Antibody substitutions against a DUF5348 domain-containing protein

The target is a DUF5348 domain-containing protein from Pseudomonadaceae: MLKPGVRYLLIDLDESIPGYLLDNIYYEDGHRCGELKDGTFYYNMIDGITGEPKYPDGRAGHLDGMEIIRVGDGLRFRLEPEDA

The starting antibody Fv, with heavy (HC) and light (LC) chains each numbered sequentially, is: VH: QVQLVESGGGVVQPGRSLRLSCAASGFTFSSYKMHWVRQTPDRGLEWVAIIYRNERYKFYADSVKGRFTISRDNYKNTLYLQMNSLRAEDTAVYFCARSERSSFLGDYFDYWGQGTLVTVSS VL: DIQMTQSPSTLSASVGDRVTITCRASQSIFDVLAWYQQKPGKAPKLLIYKASFLQTGVPSRFSGSGSGTEFTLTISGLQPDDFVTYYCLQTVSNPTFGQGTKVEIK

Modelled complex:
């Protein structure tokens, strides 16, 4: 379970960090790019005008313990708290 | 001045092996994922393999899995493709490519070498 | 694997024309789509990444749009050097390219 207010770095196999989760919102390069909802990881950016997801069926992975498992190839990204 | 230069292409018989090299310069080679992509007139561009920065993680297209091995030497700034059990359908121009760092989803090939021709025929 | 279908396969146009090339994905690829230009005997060159972002050094007459499964590359005011082949690429999964669109002088 991810703690409220804590940034969790998303870490690739080679220790690169494409982005982070904060309060179940996924950010890349300072932009809201997705969300974690009920164990499903969505790459679905919220339209700032309409308030609706840009990609309503944008399932991009799922949470398994402290990892996000990417759809398509099953690549595992670790989640680590930034303050740890 | 990113440069990628492939070598090692040639004509080989089916069932034989060939090793391609890609010499990298003008960037920090060890900081990038590297790929092989091949091209034929009739099938177009086909991704072949990826190797991650630290050499441990490698992935292959189904068409080459078990026959081809991607590797890299980060000290020599060189990418390799070992091609075993070659078939006629492996005939192509082979490019090495660097992926641009991107998001959770997907990388893009921002720089490519000039290509090296591999011909597999009797 | 995700299939990428380009259309048309060949496009005839004149210098100064506005042309559109379409790429369709077999399933949603979000905005994870790149466009490449390839001149004869050369490696592909990245034009557009993330469906709509222009790569550094690429002229502004190139633009991209689309999301999900339908994407377009638009060239506004074709120049002589633009009469070459264009490919789309998805990288949501194992990378796959479209079959290419050759732009020919009319």
């Amino acid at each position: 379970m991810l703690k409220p207010g804590v940034r969790y770095l998303l870490i690739d196999l080679d220790e690169s960090i494409p982005g982070y989760l904060l309060d179940n919102i996924y950010y890349e390069d300072g932009h809201r790019c997705g969300e974690l909802k009920d164990g499903t990881f969505y790459y679905n950016m919220i339209d700032g005008i309409t308030g609706e997801p840009k990609y309503p069926d944008g399932r991009a992975g799922h949470l398994d313990g402290m990892e996000i498992i990417r759809v398509g190839d099953g690549l595992r990204f670790r989640l680590e708290p930034e303050d740890a | 001045q990113v440069q990628l230069v492939e070598s090692g292409g040639g004509v080989v018989q089916p069932g034989r092996s060939l090793r391609l090299s890609c010499a990298a310069s003008g960037f920090t080679f060890s900081s990038y994922k590297m790929h092989w992509v091949r091209q034929t007139p009739d099938r177009g561009l086909e991704w072949v393999a990826i190797i991650y920065r630290n050499e441990r993680y490698k992935f292959y297209a189904d068409s080459v899995k078990g026959r081809f091995t991607i590797s890299r030497d980060n000290y020599k700034n060189t990418l390799y493709l070992q091609m075993n059990s070659l078939r006629a359908e492996d005939t192509a121009v082979y490019f090495c490519a660097r992926s641009e760092r991107s998001s959770f989803l997907g990388d893009y090939f921002d720089y490519w070498g000039q290509g090296t021709l591999v011909t597999v025929s009797s | 694997d995700i299939q990428m279908t380009q259309s048309p396969s060949t496009l005839s146009a004149s210098v100064g024309d506005r042309v559109t090339i379409t790429c369709r994905a077999s399933q949603s690829i979000f905005d994870v789509l790149a466009w490449y230009q390839q001149k004869p005997g050369k490696a592909p060159k990245l034009l557009i990444y993330k469906a709509s972002f222009l790569q550094t050094g690429v002229p502004s007459r190139f633009s991209g749009s689309g999301s999900g499964t339908e994407f377009t590359l638009t060239i506004s005011g074709l120049q002589p050097d633009d009469f070459v082949t264009y490919y789309c690429l998805q990288t949501v999964s194992n990378p796959t390219f479209g079959q290419g669109t050759k732009v020919e002088i009319k």

All structures here are modeled, and every effect on binding is a prediction drawn from them rather than a measurement.

What happens with glutamate in place of both HC Tyr57 and LC Phe30? The predicted effect is strongly negative. HC Tyr57 originally rests on target Leu13, and LC Phe30 on target Tyr43, Tyr55, Gly58 and Ala60, but the variant has no reliable pose. Negative charge may suit these largely nonpolar patches poorly, though either substitution could be responsible. The starting sequence remains the working design.

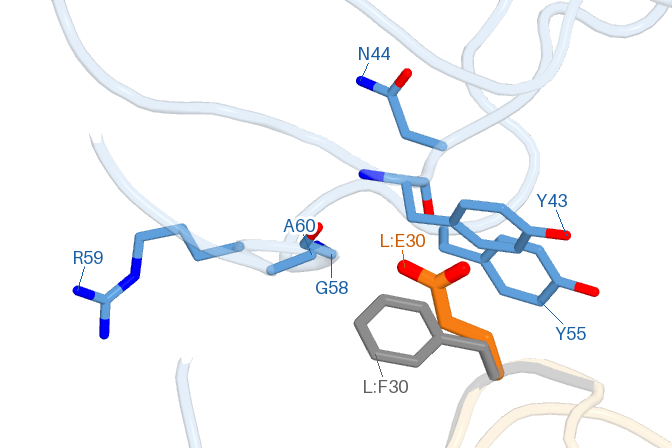
Glutamate in place of LC Phe30, laid onto the earlier pose near target Tyr43, Tyr55 and Ala60, with the old side chain gray, the new one orange and target residues blue. The close-ups each come from a single predicted structure, whose polar contacts are dashed; the text goes by what most predictions agree on, which may be fewer bonds.

How does asparagine in place of HC Phe104 fare alongside leucine in place of LC Ser93? The pair is computed to be highly unfavorable, again without a dependable pose. HC Phe104 sits among target Leu10, Tyr26, Phe41, Ala60, Ile68, Arg70 and Phe77, and its backbone hydrogen-bonds to target Glu28 and Arg70. LC Ser93 only grazes target Gly72. A small polar amide in that hydrophobic pocket is the likelier problem, although it is not tested alone.

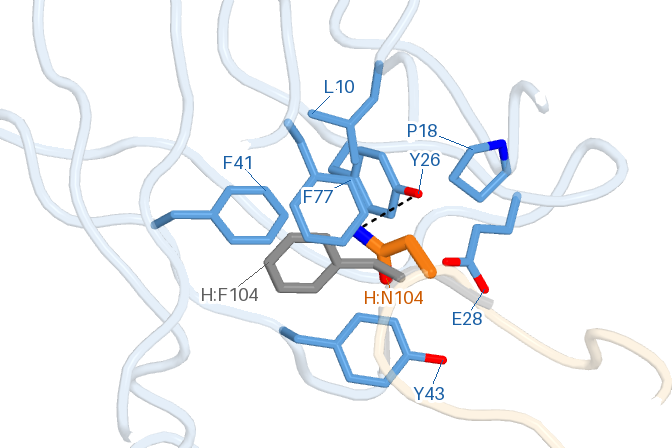
Asparagine in place of HC Phe104, among target Leu10, Tyr26, Phe41 and Phe77.

What about arginine in place of HC Glu100, with tyrosine in place of LC Phe53? The predicted effect is positive. Neither original residue has a lasting contact. Now the tyrosine lies against target His31, and the arginine brushes target Asp29, where a positive charge plausibly fits better than a negative one. HC Arg53 and Ser102 also pick up target Ser16, and HC Ser103 hydrogen-bonds to target Tyr43. Both substitutions enter the working design, their separate shares unknown.

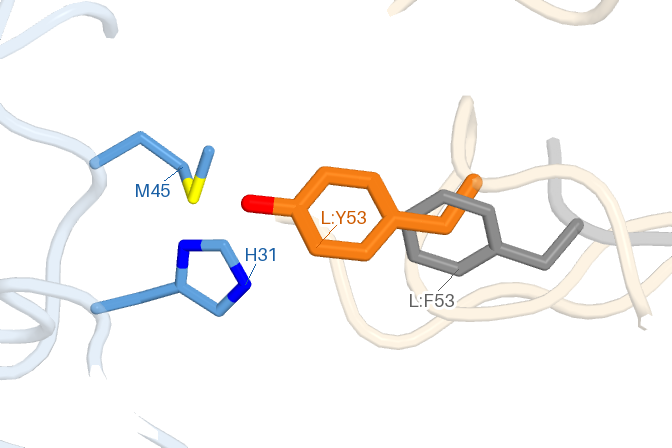
Tyrosine in place of LC Phe53, beside target His31 and Met45.

Does alanine in place of HC Ser99 matter? It is computed to be favorable and is carried forward. Neither side chain holds a contact with the target, and the salt bridge from HC Lys33 to target Asp12 disappears, so contacts do not explain the gain. An effect on the shape of the HC CDR3 loop is one possibility.

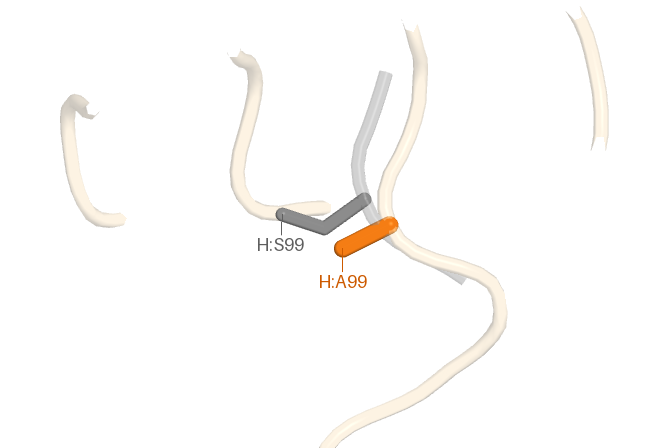
Alanine in place of HC Ser99, with no target residue close enough to draw.

What follows from tyrosine in place of HC Arg53 and methionine in place of LC Val32? A large negative effect is predicted. The arginine holds target Asp14 through a salt bridge and hydrogen bonds and leans on target Ser16; tyrosine keeps none of this. Methionine loses the valine's faint touch on target Tyr43. The pose shifts, and HC Arg100 and Arg101 leave target Asp29, the latter pairing with target Asp12 instead. Losing the charged anchor is a plausible cause, but methionine may contribute.

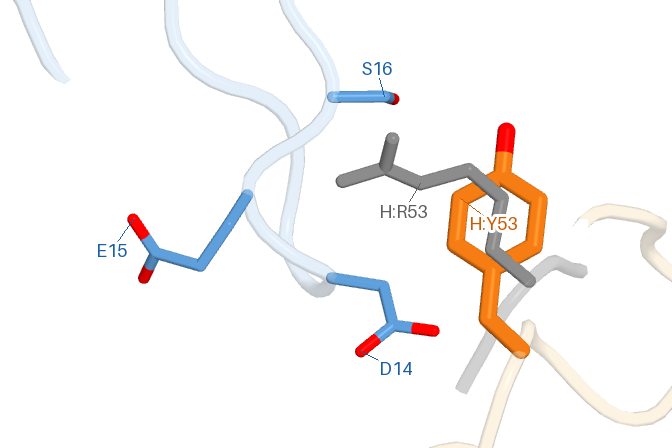
Tyrosine in place of HC Arg53, near target Asp14, Glu15 and Ser16.

Suppose threonine goes in place of HC Arg100 and glutamate in place of LC Asp31: what results? The combination is computed to be very unfavorable. In the working design, HC Arg100 now forms a salt bridge with target Asp29, which short, neutral threonine cannot replace. The glutamate keeps target Met45 and reaches target Tyr55, and other LC contacts appear, including a salt bridge from LC Lys50 to target Glu28. These apparently fail to make up for the lost charge pair.

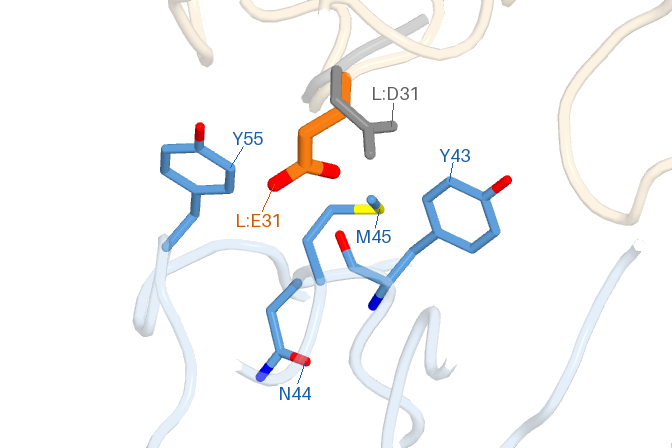
Glutamate in place of LC Asp31, near target Met45 and Tyr55.

How do aspartate in place of HC Ser102 and threonine in place of LC Ser28 compare with the working design? Their predicted effect is negative. Like serine, the aspartate hydrogen-bonds to target Ser16 and rests on target Pro18, while LC position 28 stays clear of the target. LC Lys50 gains target Glu28, but HC Arg101 loses its packing against target Asp29. The direct contacts explain little; extra negative charge near target Asp12 may be the cost.

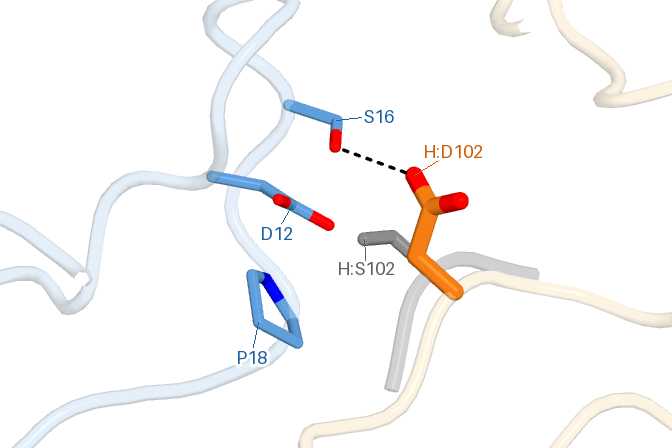
Aspartate in place of HC Ser102, near target Asp12, Ser16 and Pro18.

What is the effect of arginine in place of LC Ser28 plus lysine in place of LC Tyr49? It is computed to be strongly unfavorable. The arginine merely skims target Asp57, Gly58 and Arg59, and the lysine gives up the tyrosine's light contact with target Asp29. Salt bridges to target Asp12 and Glu28 form elsewhere, yet HC Arg53, Arg101 and Phe104 each lose an interaction. Positive charge does not seem to help merely because the target has acidic residues.

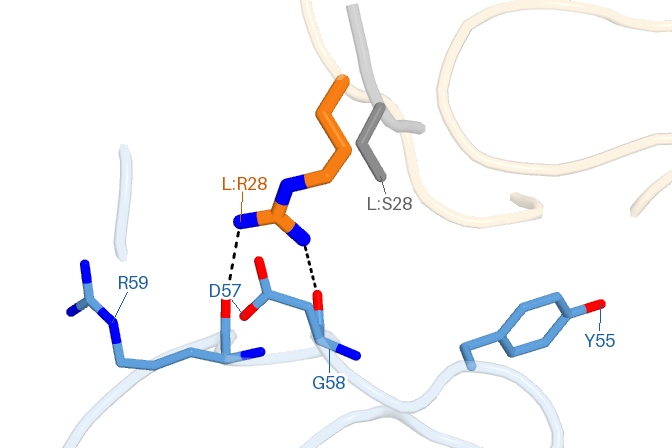
Arginine in place of LC Ser28, near target Asp57, Gly58 and Arg59.

And glycine in place of HC Ser102, again with threonine in place of LC Ser28? Here the predicted effect is markedly negative. Glycine loses the hydrogen bond to target Ser16 and hardly reaches target Pro18. The surrounding contacts change as they do with aspartate. Since both variants share the threonine, glycine's poorer showing points to HC position 102, probably through lost contacts or a looser backbone.

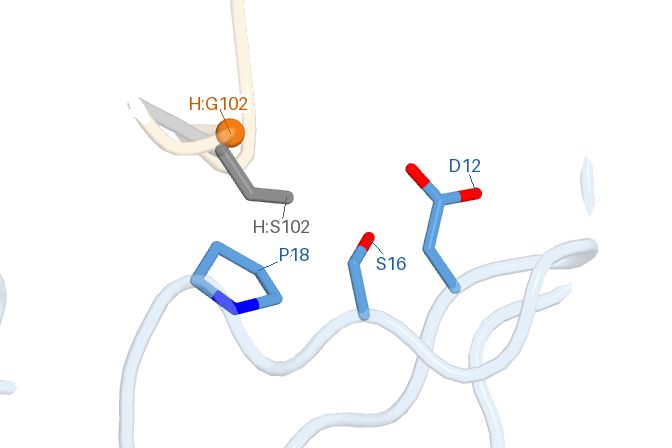
Glycine in place of HC Ser102, near target Ser16 and Pro18.

What comes of isoleucine in place of HC Arg101 and asparagine in place of HC Ser102? This variant is computed to be unfavorable. The arginine forms a salt bridge with target Asp29 and a hydrogen bond to the backbone of target Pro18; isoleucine's hydrocarbon side chain can do neither. Asparagine stays against target Pro18 but drops the bond to target Ser16. Either loss of polar contact could account for the result.

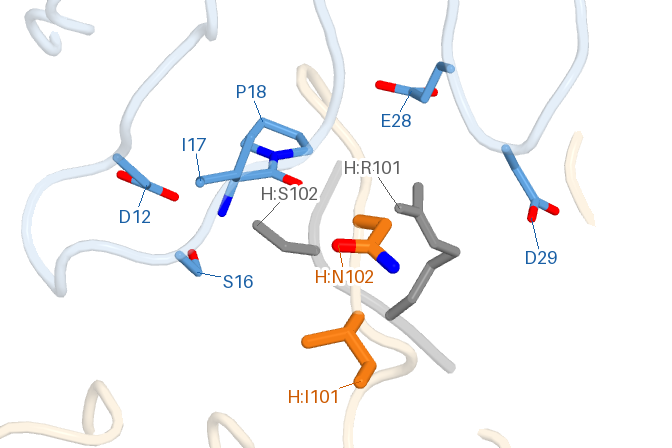
Isoleucine in place of HC Arg101 and asparagine in place of HC Ser102, near target Ser16, Pro18 and Asp29.

How about isoleucine in place of HC Leu105, on its own? The predicted effect is negative, and large. Leucine lies against target Tyr43 and Arg70, whereas isoleucine keeps only the former. Neighboring HC Phe104 loses target Tyr43, while LC Phe30 gains it. The two isomers are similarly hydrophobic, so shape is the likely issue: branching closer to the backbone seems to upset the packing beside the pocket.

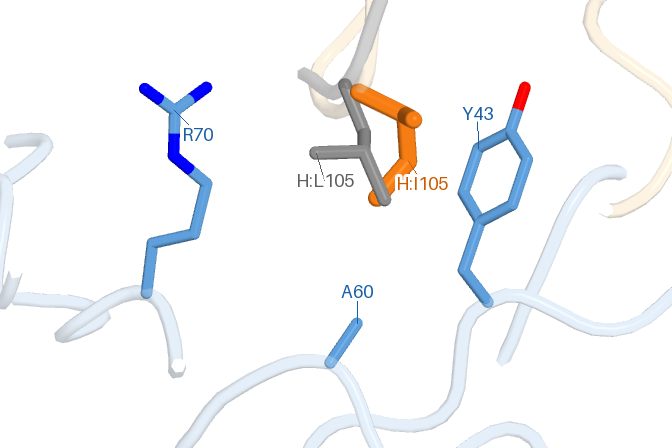
Isoleucine in place of HC Leu105, beside target Tyr43, Ala60 and Arg70.

What do asparagine in place of HC Ser103 and phenylalanine in place of LC Asp31 do together? They are computed to be highly favorable, and both join the working design. The aspartate meets only target Met45, but the ring spreads across target Cys33, Tyr43, Asn44 and Met45, suggesting that this uncharged patch prefers a hydrophobic partner. Asparagine trades serine's hydrogen bonds to target Glu28 and Tyr43 for packing against target Glu28. LC Val32 settles on target Tyr43 and LC Lys50 bridges target Glu28 and Asp29, while HC Arg53 loses a backbone hydrogen bond and HC Phe104 loses target Ile68. The ring is an appealing explanation, but the credit belongs to the pair.

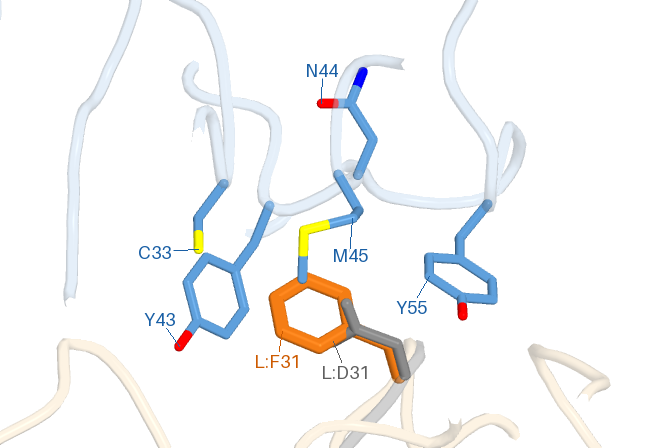
Phenylalanine in place of LC Asp31, near target Cys33, Tyr43, Asn44 and Met45.

What happens with lysine in place of HC Arg101 and glycine in place of HC Asn103? A negative effect is predicted. The lysine keeps neither of arginine's partners, target Pro18 and Asp29. Glycine only brushes target Pro18 and Glu28, and HC Phe104 slips away from target Leu10. The loop may be less firmly seated, though this variant cannot separate the two substitutions.

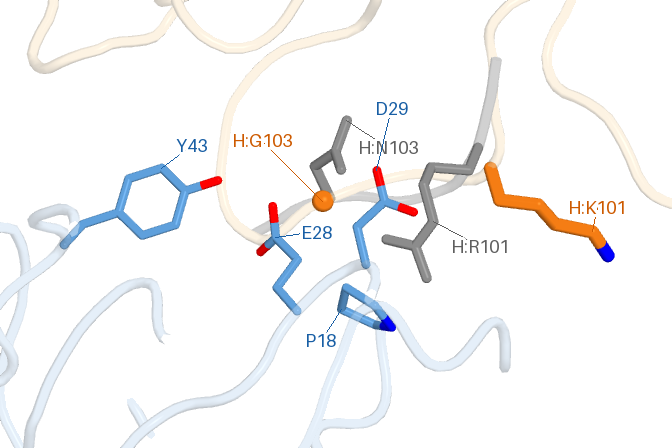
Lysine in place of HC Arg101 and glycine in place of HC Asn103, near target Pro18, Glu28 and Asp29.

What does lysine in place of HC Arg101 do alone? The predicted effect is essentially neutral, so arginine stays. Lysine retains the hydrogen bond to the target Pro18 backbone and the packing against target Asp29, though not the salt bridge. That bridge therefore looks dispensable here, and the previous loss probably traces to glycine at HC position 103, alone or in combination.

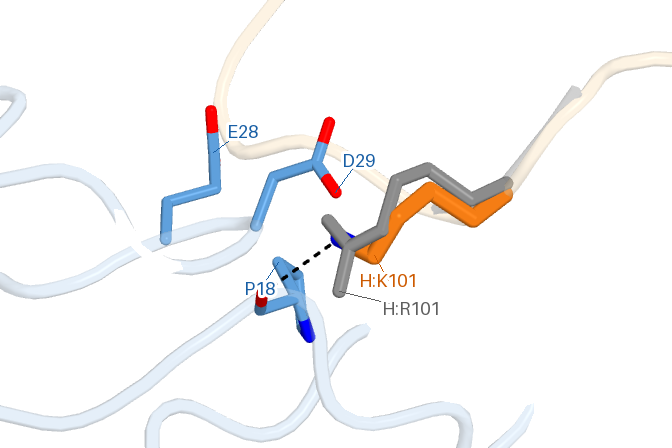
Lysine in place of HC Arg101, near target Pro18, Glu28 and Asp29.

What is the result of glycine in place of LC Phe30? It is computed to make little difference and is not adopted. The ring's contacts with target Gly58, Arg59 and Ala60 vanish, LC Phe31 loses target Cys33, and LC Val32 loses target Tyr43. Contacts do not explain this tolerance. The first variant's loss may thus reflect added charge or the missing HC Tyr57, although that variant has a different background.

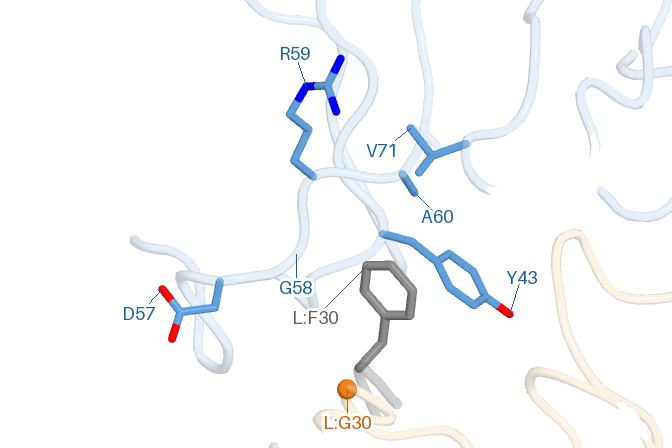
Glycine in place of LC Phe30, near target Gly58, Arg59 and Ala60.

The best design overall carries HC Ala99, Arg100 and Asn103 with LC Phe31 and Tyr53. It has a confidently modeled interface and is computed to be far more favorable than the start: VH: QVQLVESGGGVVQPGRSLRLSCAASGFTFSSYKMHWVRQTPDRGLEWVAIIYRNERYKFYADSVKGRFTISRDNYKNTLYLQMNSLRAEDTAVYFCARARRSNFLGDYFDYWGQGTLVTVSS VL: DIQMTQSPSTLSASVGDRVTITCRASQSIFFVLAWYQQKPGKAPKLLIYKASYLQTGVPSRFSGSGSGTEFTLTISGLQPDDFVTYYCLQTVSNPTFGQGTKVEIK

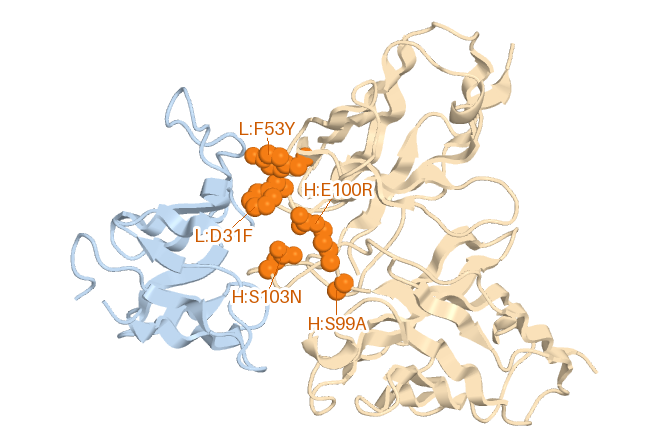
The final complex, with the target pale blue, the binder pale orange and side chains that differ from the start as orange spheres.

Against this target, the predictions favor an aromatic ring at HC 104 in the pocket lined by target Leu10, Tyr26, Phe41 and Phe77, with leucine at HC 105 against target Tyr43 and Arg70. They favor arginine at HC 53 for target Asp14, arginine at HC 100 for target Asp29, and arginine or lysine at HC 101. Alanine suits HC 99, and serine at HC 102 supplies a small hydrogen-bonding partner for target Ser16. Aromatics at LC 31 and 53 cover the surface around target Met45, accompanied by asparagine at HC 103, while the ring at LC 30 appears optional. The models argue against isoleucine at HC 105, glycine at HC 102 or 103, acids on nonpolar patches, and positive charges without a firm partner. Most of these preferences come from paired substitutions, so individual contributions remain inferences.